Mutating a minibinder against Arabidopsis membrane-anchored ubiquitin-fold protein 2

The starting design is a 78-residue helical minibinder that lays its first and fourth helices across strands and loops of membrane-anchored ubiquitin-fold protein 2 from Arabidopsis thaliana. All structures and binding effects here are computed, and none has been measured.

Target sequence: MAEVKDQLEIKFRLNDGSDIGPKLFPDATTVATLKETVVAQWPRDKENGPKTVKDVKLISAGRILENNKTVGDCRSPVGNFSGAVTTMHVIIQHQVTEKEKKKKKPKGDLKQNKCVCLCFGARC

Starting binder: EELMVAMITLTLLEAVETGSEMAYRRFRRIALRLKGRSRRIRWLANKLRRLIDRYRKTGRKGYFYRRYIMIIMEINNQ

Backbone model:
């Protein structure tokens, strides 16, 4: 197969103007997978890189992309003049450690008696 | 309105990436045409026009993309 179809060439533009990629992604690729790629290929010489997919937001065509959408769902409806690379902008927003606060069990919840303590521990 | 946001942003980015006068004029024409559609679209078109005009004078890509992201986050937050 010398020709690739039903794929989108995507580059990830960082806030300093540099890029990750471009790389080809099948239309079925999820946004979550794109975010994993950004995490995995973050330049090692740059600070404040994402640690997980949760730290990453992607912007395409002026919209923030949802994890459960696919590359095909994110294709531009207006087409490209050059017909080449789609640029997705990367936003890094580090998460507050919410799980650490709720998971913190230094007080020794011995036997979680799940009947009522759920309200106590699951105040979300 | 999502289609209009896509048209404005994609023509803007094409103009920035190519440096083409034709791409810039296309952005300006589309942004001007779509301003009348809503206050939200007018706000976006004006912000992005001022941004690319500054970029064309300064050449500072990092500044452009940082401001671009802030504008996009704001319009998506409404």
């Amino acid at each position: 197969m010398a020709e690739v179809k039903d794929q989108l060439e995507i580059k990830f533009r960082l806030n300093d103007g540099s890029d990750i990629g471009p790389k080809l992604f099948p239309d079925a690729t999820t946004v979550a997978t794109l975010k994993e790629t950004v995490v995995a290929q973050w330049p090692r010489d740059k600070e404040n890189g994402p640690k997980t997919v949760k730290d990453v937001k992607l912007i395409s065509a002026g919209r923030i992309l949802e994890n459960n959408k696919t590359v095909g769902d994110c294709r531009s409806p207006v087409g490209n003049f050059s017909g080449a690379v789609t640029t997705m902008h990367v936003i890094i927003q580090h998460q507050v450690t919410e799980k650490e606060k709720k998971k913190k069990k230094p007080k020794g919840d011995l036997k979680q008696n799940k009947c009522v303590c759920l309200c106590f521990g699951a105040r979300c | 309105e999502e289609l209009m946001v896509a048209m404005i942003t994609l023509t803007l980015l094409e103009a920035v990436e190519t440096g083409s006068e034709m791409a810039y004029r296309r952005f300006r024409r589309i942004a001007l045409r779509l301003k009348g559609r809503s206050r939200r679209i007018r706000w976006l078109a004006n912000k992005l026009r001022r941004l690319i005009d500054r970029y064309r004078k300064t050449g500072r890509k990092g500044y452009f993309y940082r401001r671009y992201i802030m504008i996009i986050m704001e319009i998506n937050n409404q």

On helix 1, binder E2 and E17 form salt bridges with target R63 and R13, respectively. On helix 4, binder I69, I72 and M73 cover a hydrophobic patch of target I59, I64 and I91, flanked by hydrogen bonds from binder Y65 and N76. Below, target residues are always marked as such, and the others belong to the binder. The parent is the best design so far.

Round 1 is G62K/Y68L, on helix 4. G62 grazes target N15 and D16, while Y68 rests on target H89. Predicted affinity is lower, so the start remains the parent. K62 reaches target D16, but L68 hardly meets target H89. Losing the aromatic contact may cost more than the lysine adds.

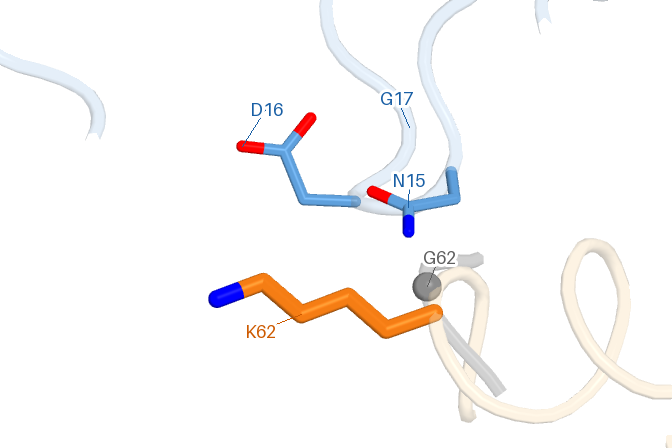
G62K beside target N15, D16 and G17, with the old residue in gray, the new one in orange and the target's residues in blue. In every panel, a dashed line is a polar contact in that particular model; a bond that most other predictions lack is treated as absent in the text.

Round 2 tries Y65R/I69H. Y65 hydrogen-bonds to target R13 and lies against target H89, and I69 touches target N15 and I91. By the model, this variant is far less likely to bind, and it is dropped. No reliable placement emerges. Plausibly, arginine repels target R13 while histidine suits the hydrophobic patch poorly.

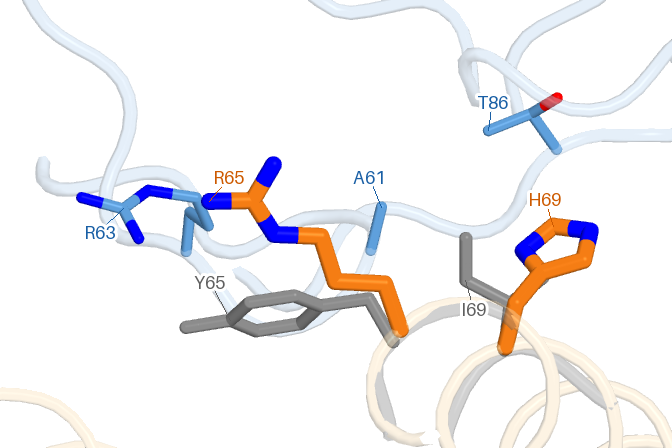
Y65R/I69H with target A61, R63 and T86, the old binder overlaid on the new pose.

Round 3, E17A/N76W, changes the salt-bridge partner of target R13 and an asparagine that bonds to the backbone of target G62 beside target I64. Predicted affinity falls, and the parent stays. W76 keeps the backbone bond, but A17 makes no lasting contact, T9 loses its bond to target A61, and M73 leaves target I64. Either the missing charge or the added bulk could be responsible.

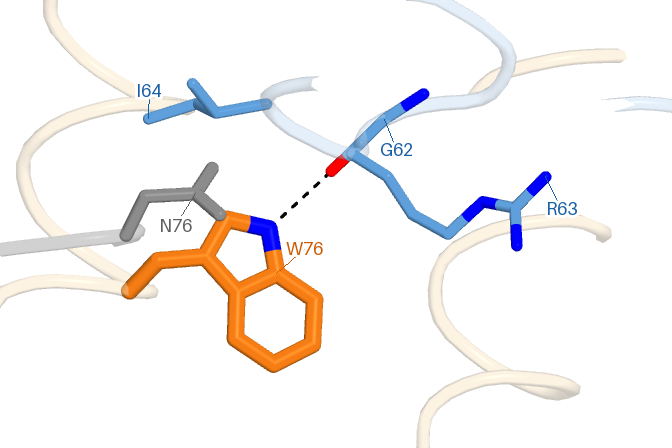
N76W near target G62, R63 and I64.

Round 4 makes L3M/L13E on helix 1, where L3 sits against target P77 and L13 against target H89. Predicted affinity is much higher, and this becomes the parent. E13 still lies against the histidine and now hydrogen-bonds to it, whereas M3 has no steady partner. Giving the imidazole ring a polar partner is the likelier explanation, though the mutations are not tested separately.

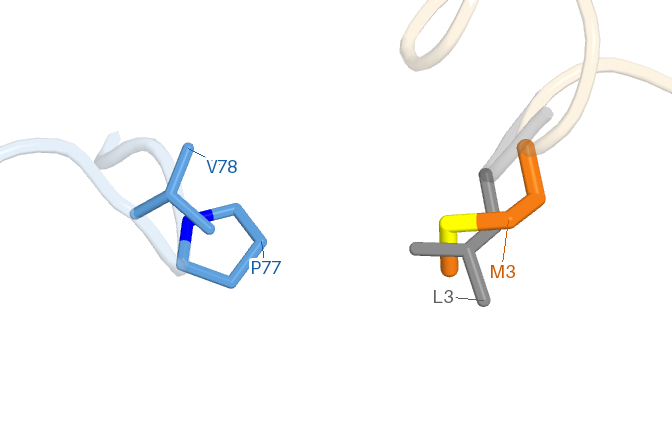
L3M near target P77 and V78.

In round 5, V5I/Y68F alters the residues resting on target G62 and H89, respectively. The model finds binding about as likely as before, so neither is kept. Both contacts persist, suggesting that position 5 has room for another carbon and that position 68 can do without its hydroxyl.

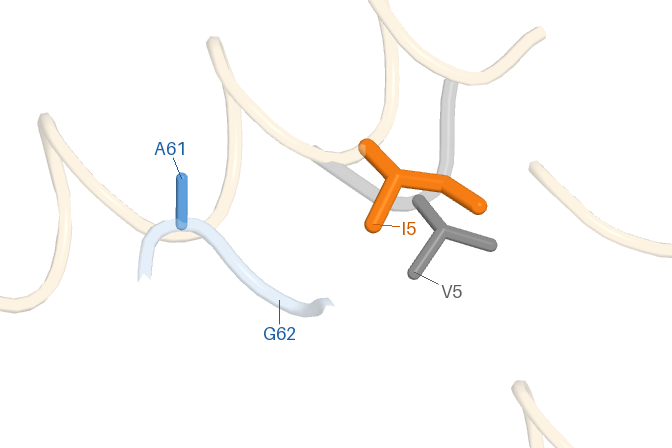
V5I beside target A61 and G62.

Round 6 is T9Y/M73Q. T9 touches target G62, and M73 spans target K57, I64 and I91. The pair lowers predicted affinity and is set aside. Y9 contacts target A61 and G62, but V5 loses its hold on that loop, and Q73 retains only target I91. A polar amide probably covers the patch less well than methionine, and tyrosine may crowd its neighbor.

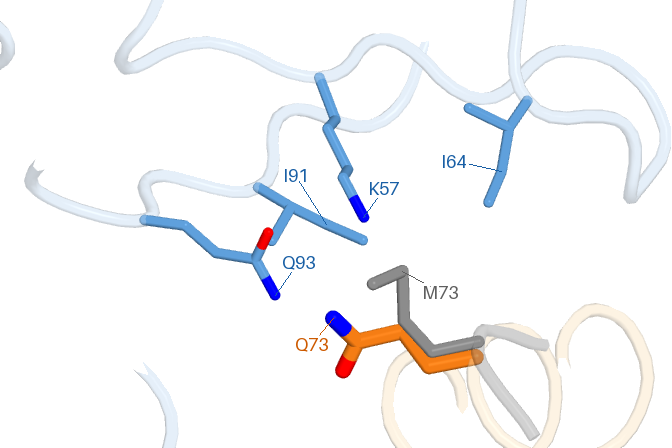
M73Q among target K57, I64, I91 and Q93.

Round 7 tests G62K/Q78L. G62 only brushes target N15 and D16, and the terminal Q78 has no stable contact. The variant is less likely to bind in the model, leaving the parent in place. K62 bonds to the backbone of target D16, and L78 takes over target K57 and I64 from M73, so the leucine may merely displace useful packing. G62K has now accompanied a decline with different partners, which casts suspicion on it too.

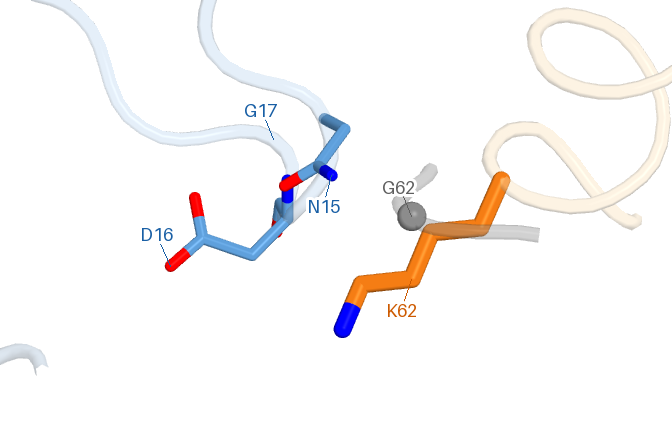
G62K alongside target N15, D16 and G17.

Round 8 brings E13L/N76V. E13 hydrogen-bonds to target H89, while N76 bonds to the backbone of target G62 and touches target R63 and I64. Predicted affinity drops sharply, and both are discarded. L13 scarcely reaches the histidine, and V76 keeps only its contact with target I64. Neither side chain can hydrogen-bond, a likely cause that also fits round 4.

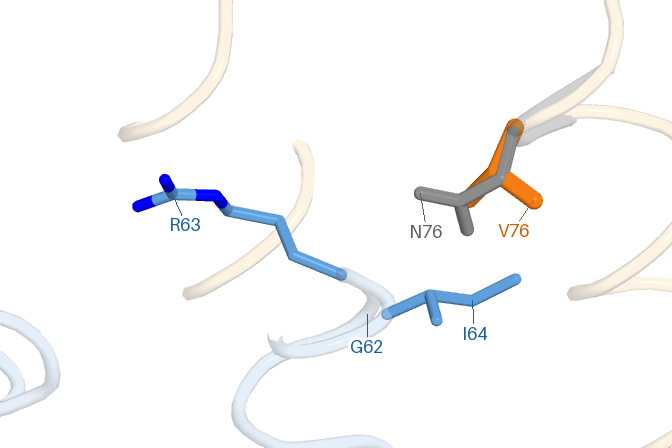
N76V with target G62, R63 and I64, the old binder overlaid on the new pose.

Round 9 is R66D/I69W. Both original residues touch target N15, and I69 also meets target I91. Computed affinity is lower, so the parent holds. D66 hydrogen-bonds to target N15 and W69 stays on target I91, but M73 loses target K57. Tryptophan may be too large here, or the new acid may sit unfavorably near target D16.

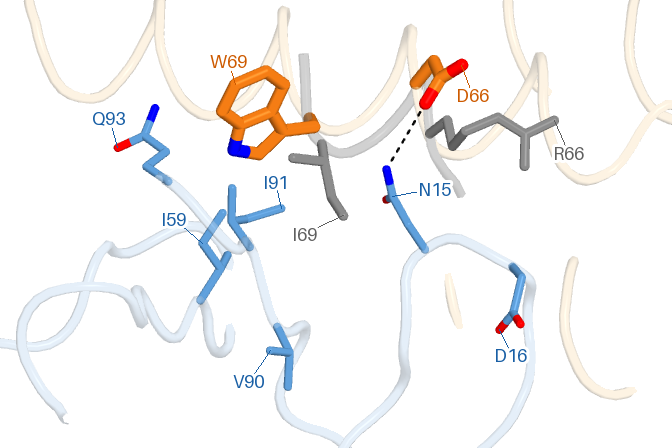
R66D/I69W among target N15, D16, I59 and I91.

Round 10, Y65D/N76H, replaces the helix 4 residues that hydrogen-bond to target R13 and the backbone of target G62. The model makes this variant much less likely to bind, and it goes no further. D65 forms a salt bridge with target R13 but gives up the tyrosine's packing against target N15, G17 and H89, while H76 lacks the backbone bond. A charge pair apparently cannot make up for those combined losses.

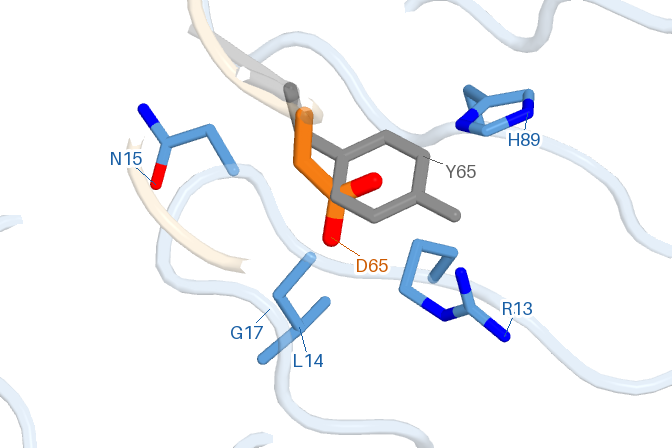
Y65D near target R13, N15, G17 and H89.

Round 11 tries E14R/I69T. E14 has no consistent partner, and I69 lies against target N15 and I91. Predicted affinity rises, making this the new parent. R14 just skims target F81 and S82, and T69 sits on target I59 and I91. The smaller branched side chain may fit the strands well, but the contacts do not clearly explain the gain.

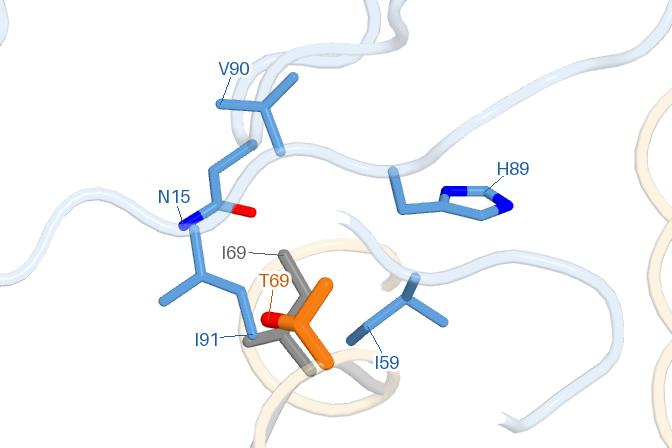
I69T among target N15, I59, H89 and I91.

Round 12 is R14D/I72V. R14 lightly touches target F81 and S82, and I72 covers target I59 and G62. With predicted affinity essentially unchanged, the parent is retained. D14 meets target F81 and bonds to target S82, while V72 keeps the isoleucine's partners. Position 14 seems to accept either charge, and position 72 a slightly smaller hydrophobic residue.

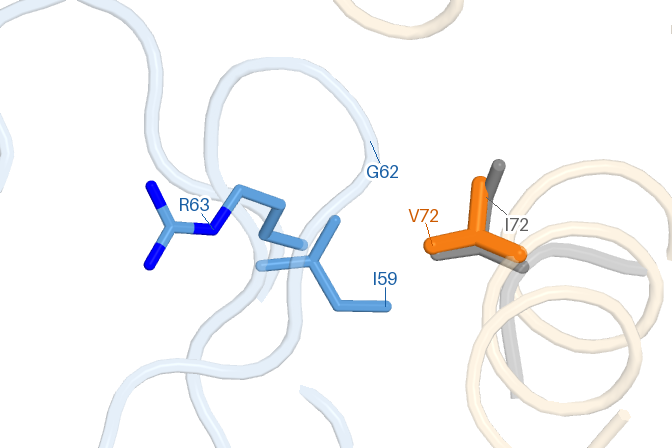
I72V beside target I59, G62 and R63.

Round 13 makes I75F/N77A near the end of helix 4, where neither residue steadily contacts the target. By the model, binding is slightly more likely, and both mutations join the parent. The new side chains also stay off the interface, although R26 on helix 2 now leans on target F81. Any benefit is presumably indirect.

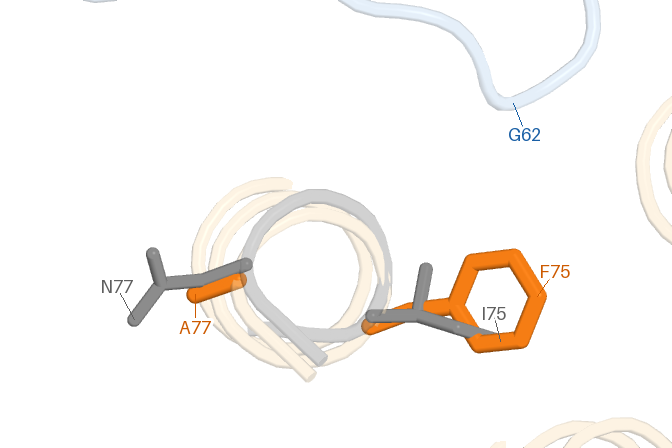
I75F/N77A with target G62.

In round 14, E17D/T69I changes a glutamate paired with target K11 and R13, and a threonine resting on target I59 and I91. Predicted affinity stays level, and the parent carries on. D17 bridges only to target R13, and I69 returns to target N15 and I91. A shorter acid appears tolerable, and the result cautions against crediting threonine alone for round 11.

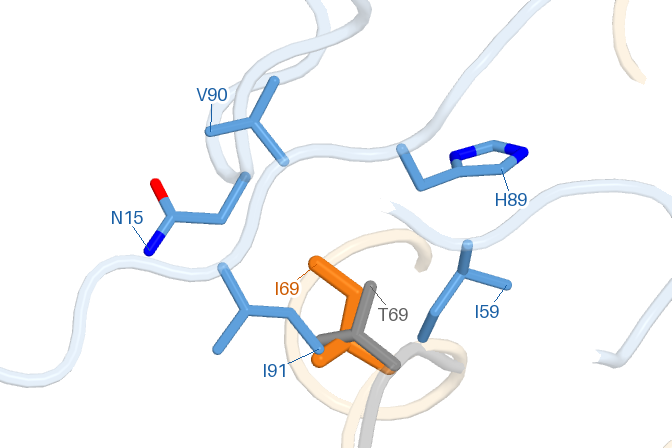
T69I among target N15, I59, H89 and I91.

Round 15 tests M7P/R14V. Both original residues graze target F81, and M7 also brushes target V78. The variant is about equally likely to bind by the model and is not adopted. P7 has no steady contact, and V14 remains marginal. Helix 1 loses some packing on target V78 and F81 but gains hydrogen bonds at target A61 and R63, which may compensate. Proline usually disrupts helices, so this tolerance deserves caution.

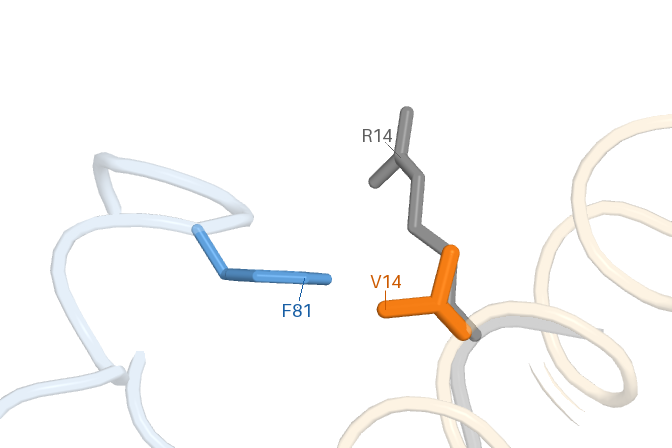
R14V beside target F81.

Round 16 is E2L/I72R. E2 forms a salt bridge with target R63, and I72 lies over target I59 and G62. Predicted affinity is far lower, and the variant is rejected. The model cannot place it reliably, so there are no new contacts to interpret. Arginine probably forces a large charged group onto a hydrophobic surface, while leucine removes a favorable charge pair.

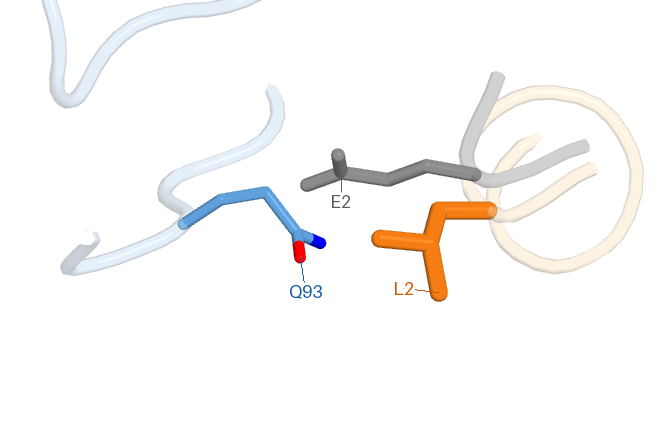
E2L with target Q93, the old binder overlaid on the new pose.

The best design overall is the parent from round 13, which carries L3M/L13E/E14R/I69T/I75F/N77A. Its predicted affinity is far higher than the start's, and its interface is modelled with confidence.

Final binder: EEMMVAMITLTLERAVETGSEMAYRRFRRIALRLKGRSRRIRWLANKLRRLIDRYRKTGRKGYFYRRYTMIIMEFNAQ

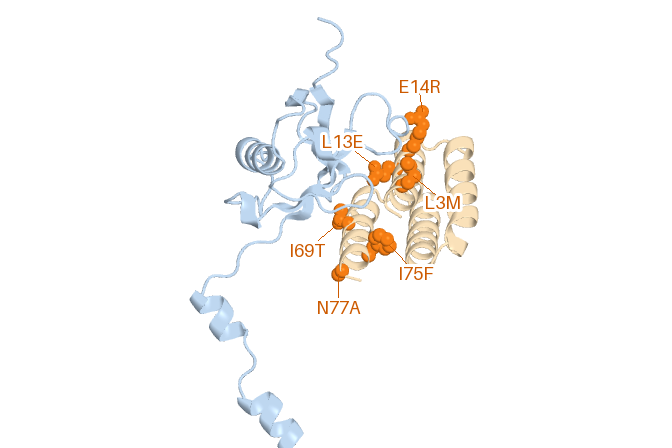
The whole final complex, with the target in pale blue, the binder in pale orange and side chains that differ from the start as orange spheres.

Against this target, the predictions favor compact packing surrounded by well-matched polar contacts. Over target I59, I64 and I91, that means threonine or isoleucine at binder position 69, isoleucine or valine at 72, and methionine at 73. Target H89 is best served by a hydrogen-bonding glutamate at 13 and an aromatic ring at 68. The favored designs also keep Y65 against target R13, N76 on the backbone of target G62, a small residue at 9, and acids at 2 and 17 facing target R63 and R13. Position 14 is permissive.

Because mutations came in pairs, these individual preferences are inferences. With that limit, the predictions argue against bulky rings at 69, a charge at 72, glutamine at 73 and lysine at 62. They argue especially against replacing Y65 or giving up the hydrogen bonds made by E13 and N76.